How does a binder grip a surface where greasy side chains lie among charged and polar ones? The site on this thioredoxin family protein from Trichomonas vaginalis spans a loop, a helix and part of a strand. A partner must cover its nonpolar surfaces while compensating polar groups for the water they lose. All structures and binding effects described here are calculated, and none is measured.

The target: MKEDPAVKTFKGTFEELKALVQQSHKLFVVDFFANWAIPSKRLLPHLSEIAKEHPDVEVIRIDIDKNEDISDHYQIVSVPHIKLLKSVTNNDFMEVAFVNGCQPDAIRSKIAQFN

The starting nanobody: QVQLVESGGGLVQAGGSLRLSCTASGRTSSSLYIAWFRQAPGKERDRVSAIIWGIGSTWYHDSVKGRFTISRDNAKNTVYLQMNSLKPEDTAVYYCAARDLRLLFTDDDNYYWGQGTQVTVSS

Predicted structure:
């Protein structure tokens, strides 16, 4: 599957994800996915639409099979799992919300609440 | 492409101080992530501290928090690691490493590494 320019796959470590969120100062919508999971595949086109609706939000994906340090840190046990992350002061960021499963309207609702 | 040269290592007694320098040359950008790593003999390289060039955000490993300070001087293209209250456990080769955060969405997973500078803390 070709890379969607609106929804990029993150390939760094957890420390690098923290740095990226801090640098951006944007709300990050992070889709934890697996290539073998049909609901993850179903979610991707909806994430592409959501990214276009919200150009002020960063929508990215993390492959749980290729990013074990991140998936272990967040204790990801099912996919898709979507976390909303936002930079805070003092060199930190926080999870402000999450959504389990392929629920595009729930994701839109959380963006409206926390963006 | 970025090239990194470390300096400032040496021998110091416990409780003393050293300042390491990492001078960058070549292409730099505001999204450059610069980190200090250290490696003691027989051990893996551990991340000690890091800074994001453009915004100046910093990170410290818990074992050095409060004793080490990372900073930058944009005019000199240099990152500093001020190491205070040094302990024998801080003895290691210290490496400066850099990676552009924009590459975190690509297959390029390499850091640019300096050659290292030895820090030895005697008891």

Residues are numbered sequentially along each chain, without an antibody numbering scheme. Every mutation is in the binder, and each candidate is compared with the working design, the best so far.

## Candidate 1: Arg99 and Asp107

What happens with tyrosine in place of Arg99 and glutamate in place of Asp107, both in CDR3?

Prediction: The pair is disfavored by the calculation. Originally, Arg99 forms a salt bridge with target Glu16, and Asp107 with target Lys11. The candidate cannot be placed reliably. Tyrosine removes a charge and glutamate lengthens a side chain, so either could upset the pairing. The starting design stays.

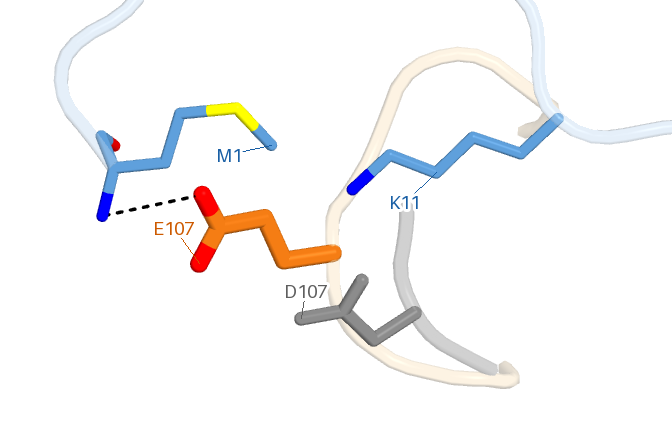
Glutamate in place of Asp107 with target Met1 and Lys11, showing the old side chain in gray, the new in orange and target residues in blue. Each close-up shows one of several predicted models, with close polar atoms joined by dashes; the text follows the consensus of the predictions, so the two can differ.

## Candidate 2: Leu103 and Asp109

How about aspartate in place of Leu103 and proline in place of Asp109, again in CDR3?

Prediction: The calculation favors this candidate, which becomes the working design. Position 103 has no lasting contact before or after. Pro109, unlike the aspartate, rests against target Lys11 and may stiffen the loop. Binder Tyr33 shifts from target Ala19 to Glu16, Leu101 reaches target Glu16, and Leu104 reaches target Gly12. Binder Ile55 loses target Gln23, and Thr58 loses its backbone hydrogen bond to target Asn91.

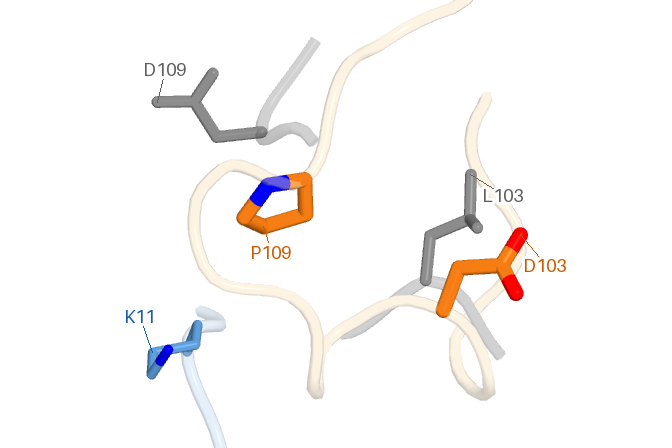
Proline in place of Asp109 and aspartate in place of Leu103, with target Lys11.

## Candidate 3: Tyr33 and Leu104

What follows from lysine in place of Tyr33 in CDR1 and phenylalanine in place of Leu104 in CDR3?

Prediction: These mutations are strongly disfavored and are dropped. Tyr33 lies against target Glu16. Leu104 fits against target Phe10, Gly12 and Glu16, with a backbone-to-backbone hydrogen bond to Lys11. The candidate has no dependable pose, perhaps because lysine lacks tyrosine's flat face or phenylalanine crowds the leucine's space.

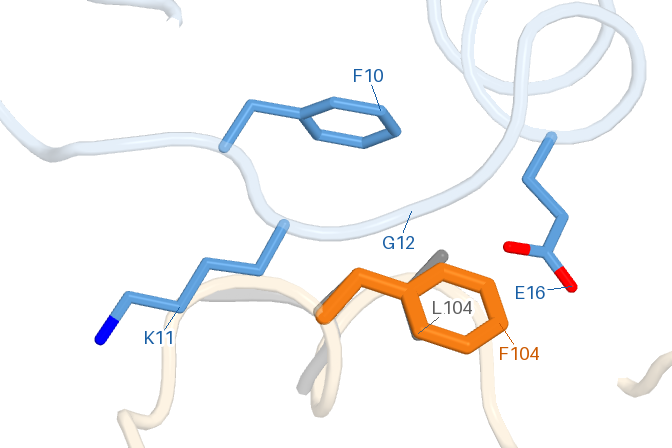
Phenylalanine in place of Leu104, with target Phe10, Lys11, Gly12 and Glu16.

## Candidate 4: Ile52 and Asn110

And serine in place of Ile52 in CDR2, with proline in place of Asn110 in CDR3?

Prediction: The pair is favored, and both mutations carry forward. Ile52 sits against target Ala19, which serine only grazes, while binder Tyr33 regains that alanine. Neither residue at 110 holds a target contact. Serine may make room, or proline may steady CDR3.

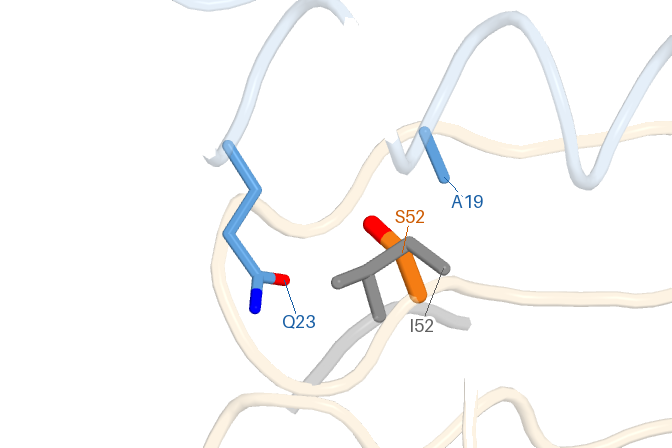
Serine in place of Ile52, with target Ala19 and Gln23.

## Candidate 5: Ser57 and Phe105

What do lysine in place of Ser57 in CDR2 and serine in place of Phe105 in CDR3 do?

Prediction: The calculation heavily disfavors them, so the working design stands. Ser57 hydrogen-bonds to target Gln22, and Phe105 nestles among target Lys8, Thr9, Phe10, Leu20 and Ile60. No reliable arrangement emerges afterward. Serine cannot fill a ring's space in this largely nonpolar pocket, a plausible cause, though lysine may contribute.

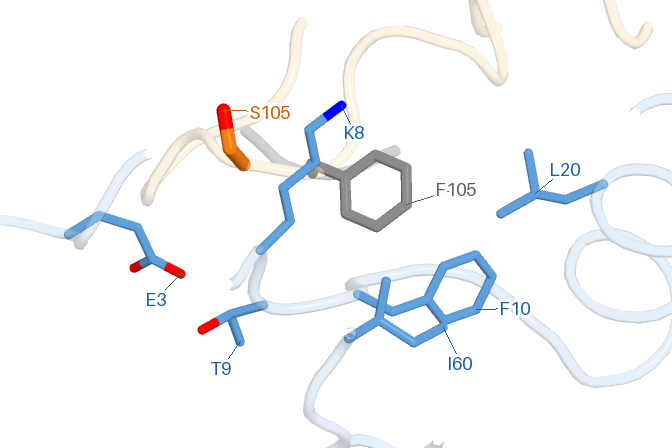
Serine in place of Phe105, with target residues including Phe10, Leu20 and Ile60.

## Candidate 6: Ser30 and Ser52

Where do aspartate in place of Ser30 in CDR1 and asparagine in place of Ser52 in CDR2 lead?

Prediction: This candidate is disfavored and set aside. The serines only brush target Gln23 and Ala19, respectively. Asp30 makes a backbone hydrogen bond to the former, and Asn52 settles against the latter. These closer contacts do not explain the result.

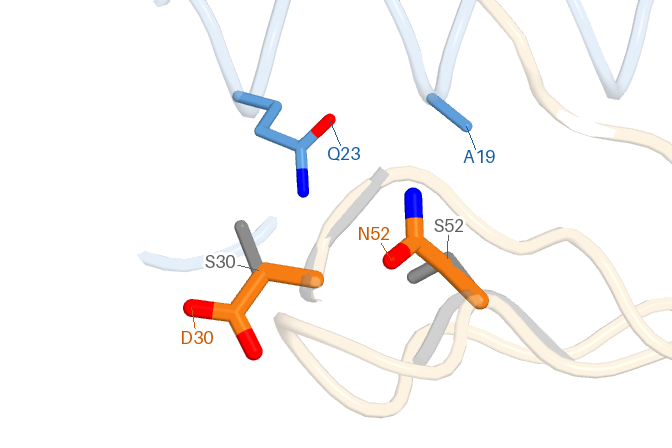
Asparagine in place of Ser52 and aspartate in place of Ser30, with target Ala19 and Gln23.

## Candidate 7: Leu101 and Leu104

What if CDR3 carries phenylalanine in place of both Leu101 and Leu104?

Prediction: The rings are disfavored by a wide margin, and the leucines stay. Leu101 covers target Glu16, Ala19 and Leu20, whereas Phe101 meets Leu20 and Gln23. Phe104 retains target Phe10, Glu16 and the backbone bond to Lys11, but loses Gly12. All four side chains are hydrophobic, which suggests that shape matters here.

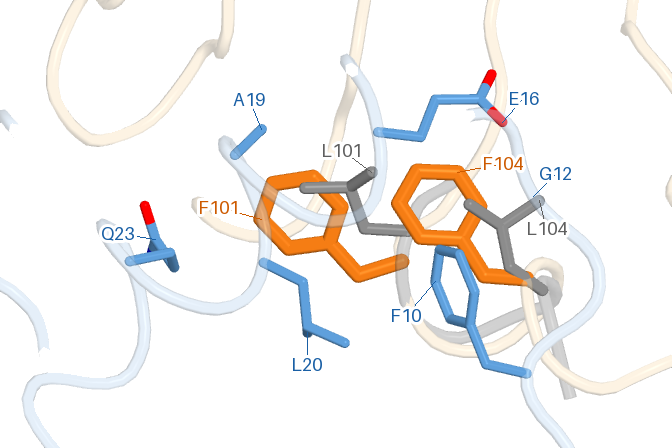
Phenylalanine in place of Leu101 and Leu104, with target Phe10, Gly12, Glu16, Ala19, Leu20 and Gln23.

## Candidate 8: Gly54 and Ile55

How does CDR2 fare with serine in place of Gly54 and valine in place of Ile55?

Prediction: Both are kept, since the calculation favors the pair. Gly54 scarcely reaches target Gln23, but Ser54 hydrogen-bonds to it, as binder Ser31 now does too. Val55 contacts target Gln22 and Gln23, where isoleucine meets only Gln22. Small hydroxyl groups plausibly suit glutamine's amide, which both donates and accepts hydrogen bonds.

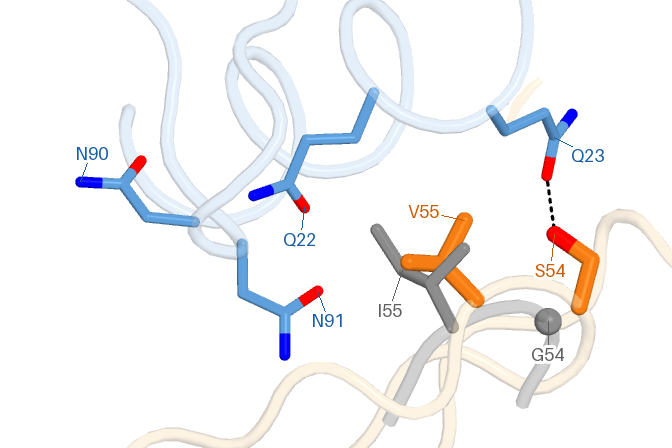
Valine in place of Ile55 and serine in place of Gly54, with target Gln22, Gln23, Asn90 and Asn91.

## Candidate 9: Leu101 and Thr106

What comes of aspartate in place of Leu101 and valine in place of Thr106, both in CDR3?

Prediction: The candidate is sharply disfavored and goes no further. Asp101 gives up leucine's contacts with target Glu16, Ala19 and Leu20, merely skimming Gln23. Position 106 grazes target Lys11 either way. Binder Ser31 and Val55 lose target Gln23, and Tyr33 loses target Ala19. A carboxylate probably suits neither the nonpolar patch nor the neighboring glutamate.

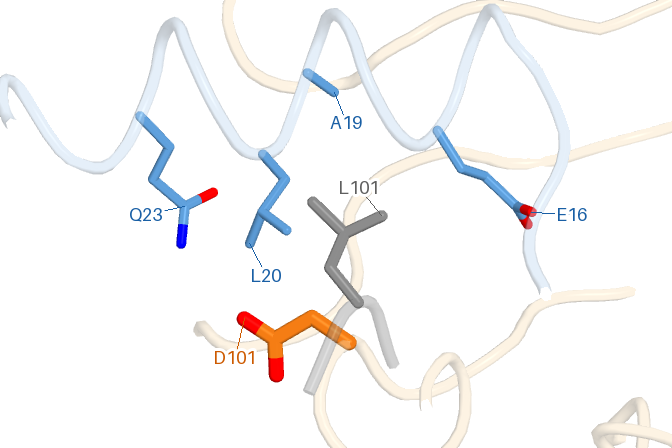
Aspartate in place of Leu101, with target Glu16, Ala19, Leu20 and Gln23.

## Candidate 10: Ile34 and Thr106

What about valine in place of Ile34 in CDR1 and serine in place of Thr106 in CDR3?

Prediction: The calculation is essentially indifferent, and the working design is retained. Position 34 has no persistent target contact in either form. Ser106 turns threonine's faint touch on target Lys11 into a backbone hydrogen bond, without evident net benefit.

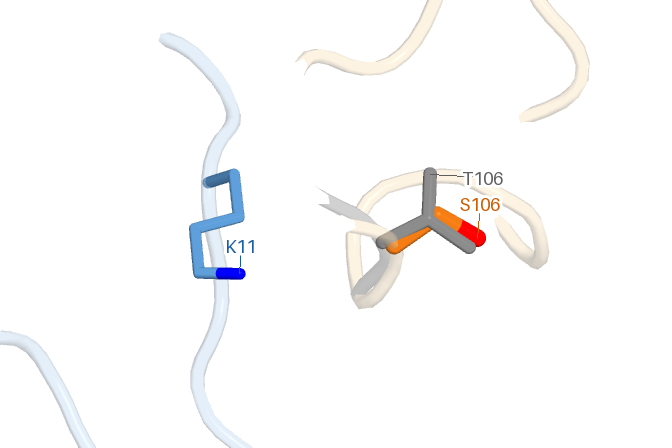
Serine in place of Thr106, with target Lys11.

## Candidate 11: Ser52 and Leu104

What results from valine in place of Ser52 in CDR2 and phenylalanine in place of Leu104 in CDR3?

Prediction: Strongly disfavored, the pair is discarded. Ser52 lightly touches target Ala19, and Leu104 lies along target Phe10, Gly12 and Glu16. The candidate's placement is uncertain. Both side chains grow, so crowding is possible at either.

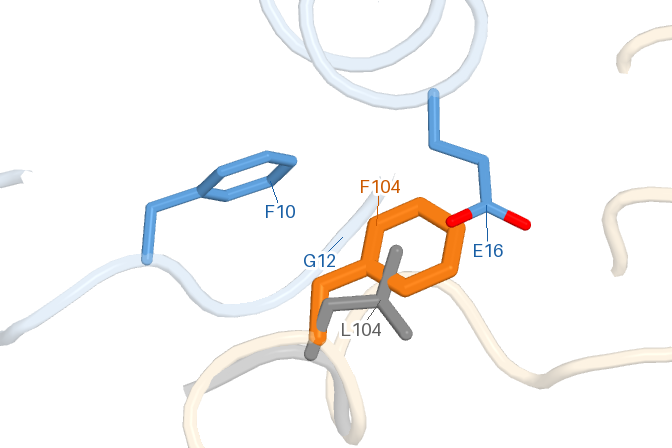
Phenylalanine in place of Leu104, with target Phe10, Gly12 and Glu16.

## Candidate 12: Tyr33 and Phe105

How does isoleucine do in place of both Tyr33 in CDR1 and Phe105 in CDR3?

Prediction: The calculation disfavors this severely, and both aromatics remain. Tyr33 now spans target Glu15, Glu16 and Ala19, while Phe105 occupies the pocket by target Phe10, Leu20 and Ile60. No trustworthy pose is found with the isoleucines, which may lack the rings' reach and breadth.

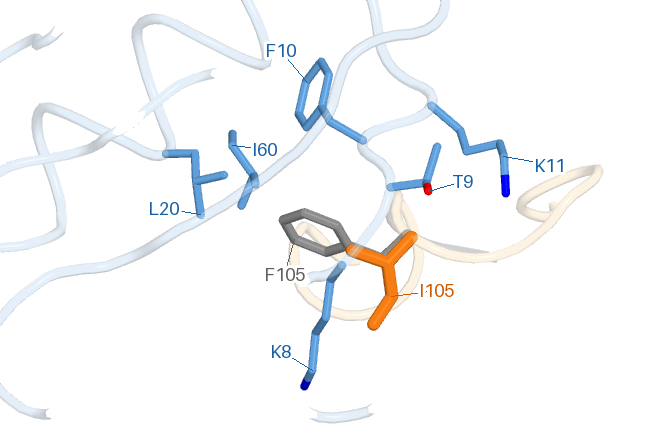
Isoleucine in place of Phe105, with target residues including Phe10, Leu20 and Ile60.

## Candidate 13: Leu104 and Thr106

And phenylalanine in place of Leu104 with valine in place of Thr106, within CDR3?

Prediction: This combination is heavily disfavored and is not adopted. Leu104 bonds to the backbone of target Lys11, a residue Thr106 only brushes, and the candidate cannot be positioned with confidence. Four candidates with Phe104 have now fared much worse. That implicates the ring, although it never appears alone.

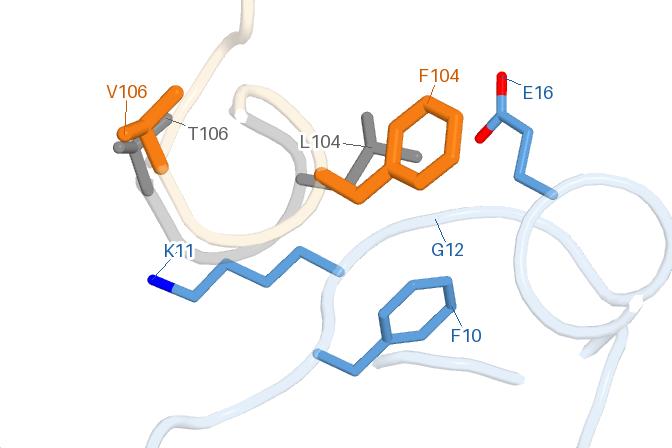
Phenylalanine in place of Leu104 and valine in place of Thr106, with target Phe10, Lys11, Gly12 and Glu16.

## Candidate 14: Ser54 and Val55

What changes with tyrosine in place of Ser54 and leucine in place of Val55 in CDR2?

Prediction: The calculation disfavors the pair, leaving the working design intact. Tyr54 leans on target Gln23 without serine's hydrogen bond, and Leu55 keeps target Gln22 but loses Gln23. Binder Thr106 gains a backbone bond to target Lys11, apparently too little to compensate.

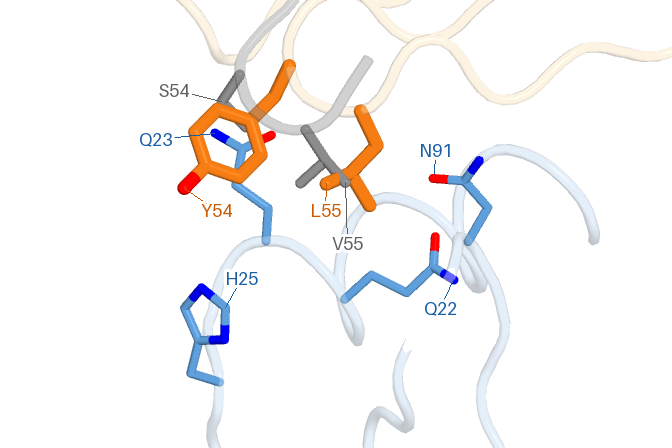
Leucine in place of Val55 and tyrosine in place of Ser54, with target Gln22, Gln23, His25 and Asn91.

## Candidate 15: Ser54 and Pro109

What is the effect of glycine in place of Ser54 in CDR2 and leucine in place of Pro109 in CDR3?

Prediction: The mutations are disfavored, and neither is kept. Glycine trades the hydrogen bond to target Gln23 for a glancing touch. Leu109 meets target Lys11 as proline does, but binder Leu104 loses target Gly12. The missing hydroxyl or a looser loop could be responsible.

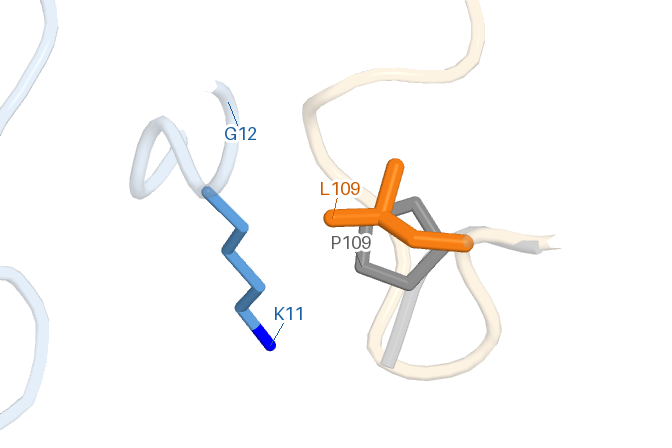
Leucine in place of Pro109, with target Lys11 and Gly12.

## Candidate 16: Ser54 and Leu104

What happens with aspartate in place of Ser54 in CDR2 and lysine in place of Leu104 in CDR3?

Prediction: The calculation strongly disfavors the candidate, and the working design holds. Ser54 bonds to target Gln23, and Leu104 adjoins target Phe10, Gly12 and Glu16. No convincing pose results. Burying a charge beside that phenylalanine may be costly, as may losing serine's hydrogen-bond donor.

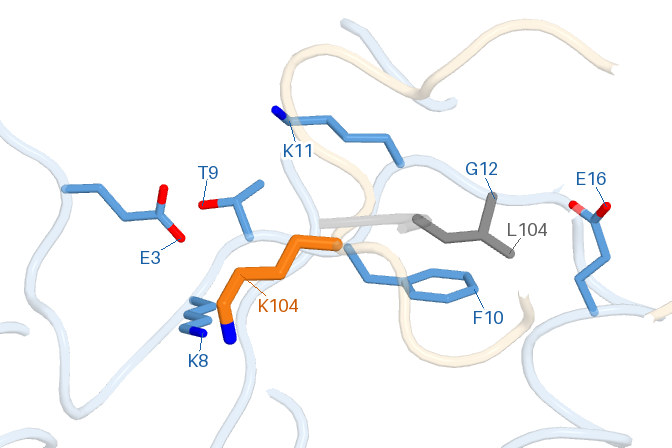
Lysine in place of Leu104, overlaid on the earlier design's pose, with target residues including Phe10, Gly12 and Glu16.

## What this target asks of a binder

Candidate 8 is the best design, carrying Ser52, Ser54, Val55, Asp103, Pro109 and Pro110. The calculation favors it greatly over the start, with moderate confidence in the predicted interface.

Its sequence: QVQLVESGGGLVQAGGSLRLSCTASGRTSSSLYIAWFRQAPGKERDRVSAISWSVGSTWYHDSVKGRFTISRDNAKNTVYLQMNSLKPEDTAVYYCAARDLRDLFTDDPPYYWGQGTQVTVSS

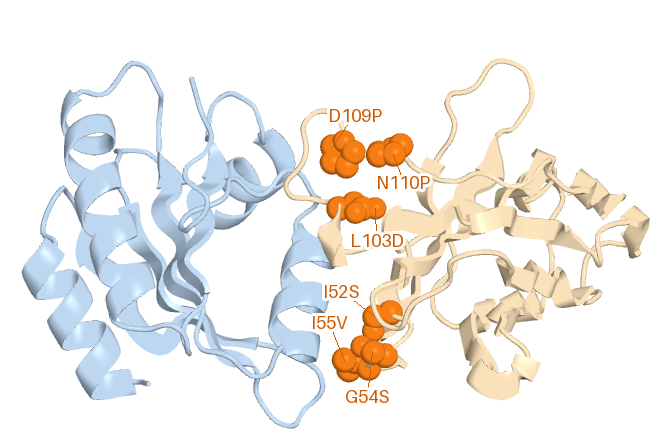
The final complex, with the target pale blue, the binder pale orange and side chains that differ from the start as orange spheres.

Because mutations come in pairs, individual preferences are inferences. The predictions favor a hydrophobic center in CDR3: Phe105 in the pocket by target Phe10, Leu20 and Ile60, Leu104 along the target's loop, and Leu101 against its helix. Around these, binder Arg99 pairs with target Glu16, Asp107 and Pro109 meet target Lys11, and Tyr33 lays its ring across the target's helix.

At the rim, the predictions favor small side chains: binder Ser31, Ser54 and Ser57 hydrogen-bond to the target's glutamines, with Val55 alongside and Ser52 nearby. They argue against rings or charges at binder positions 101 and 104, against replacing the aromatics at 33 and 105, and against disturbing the salt bridges.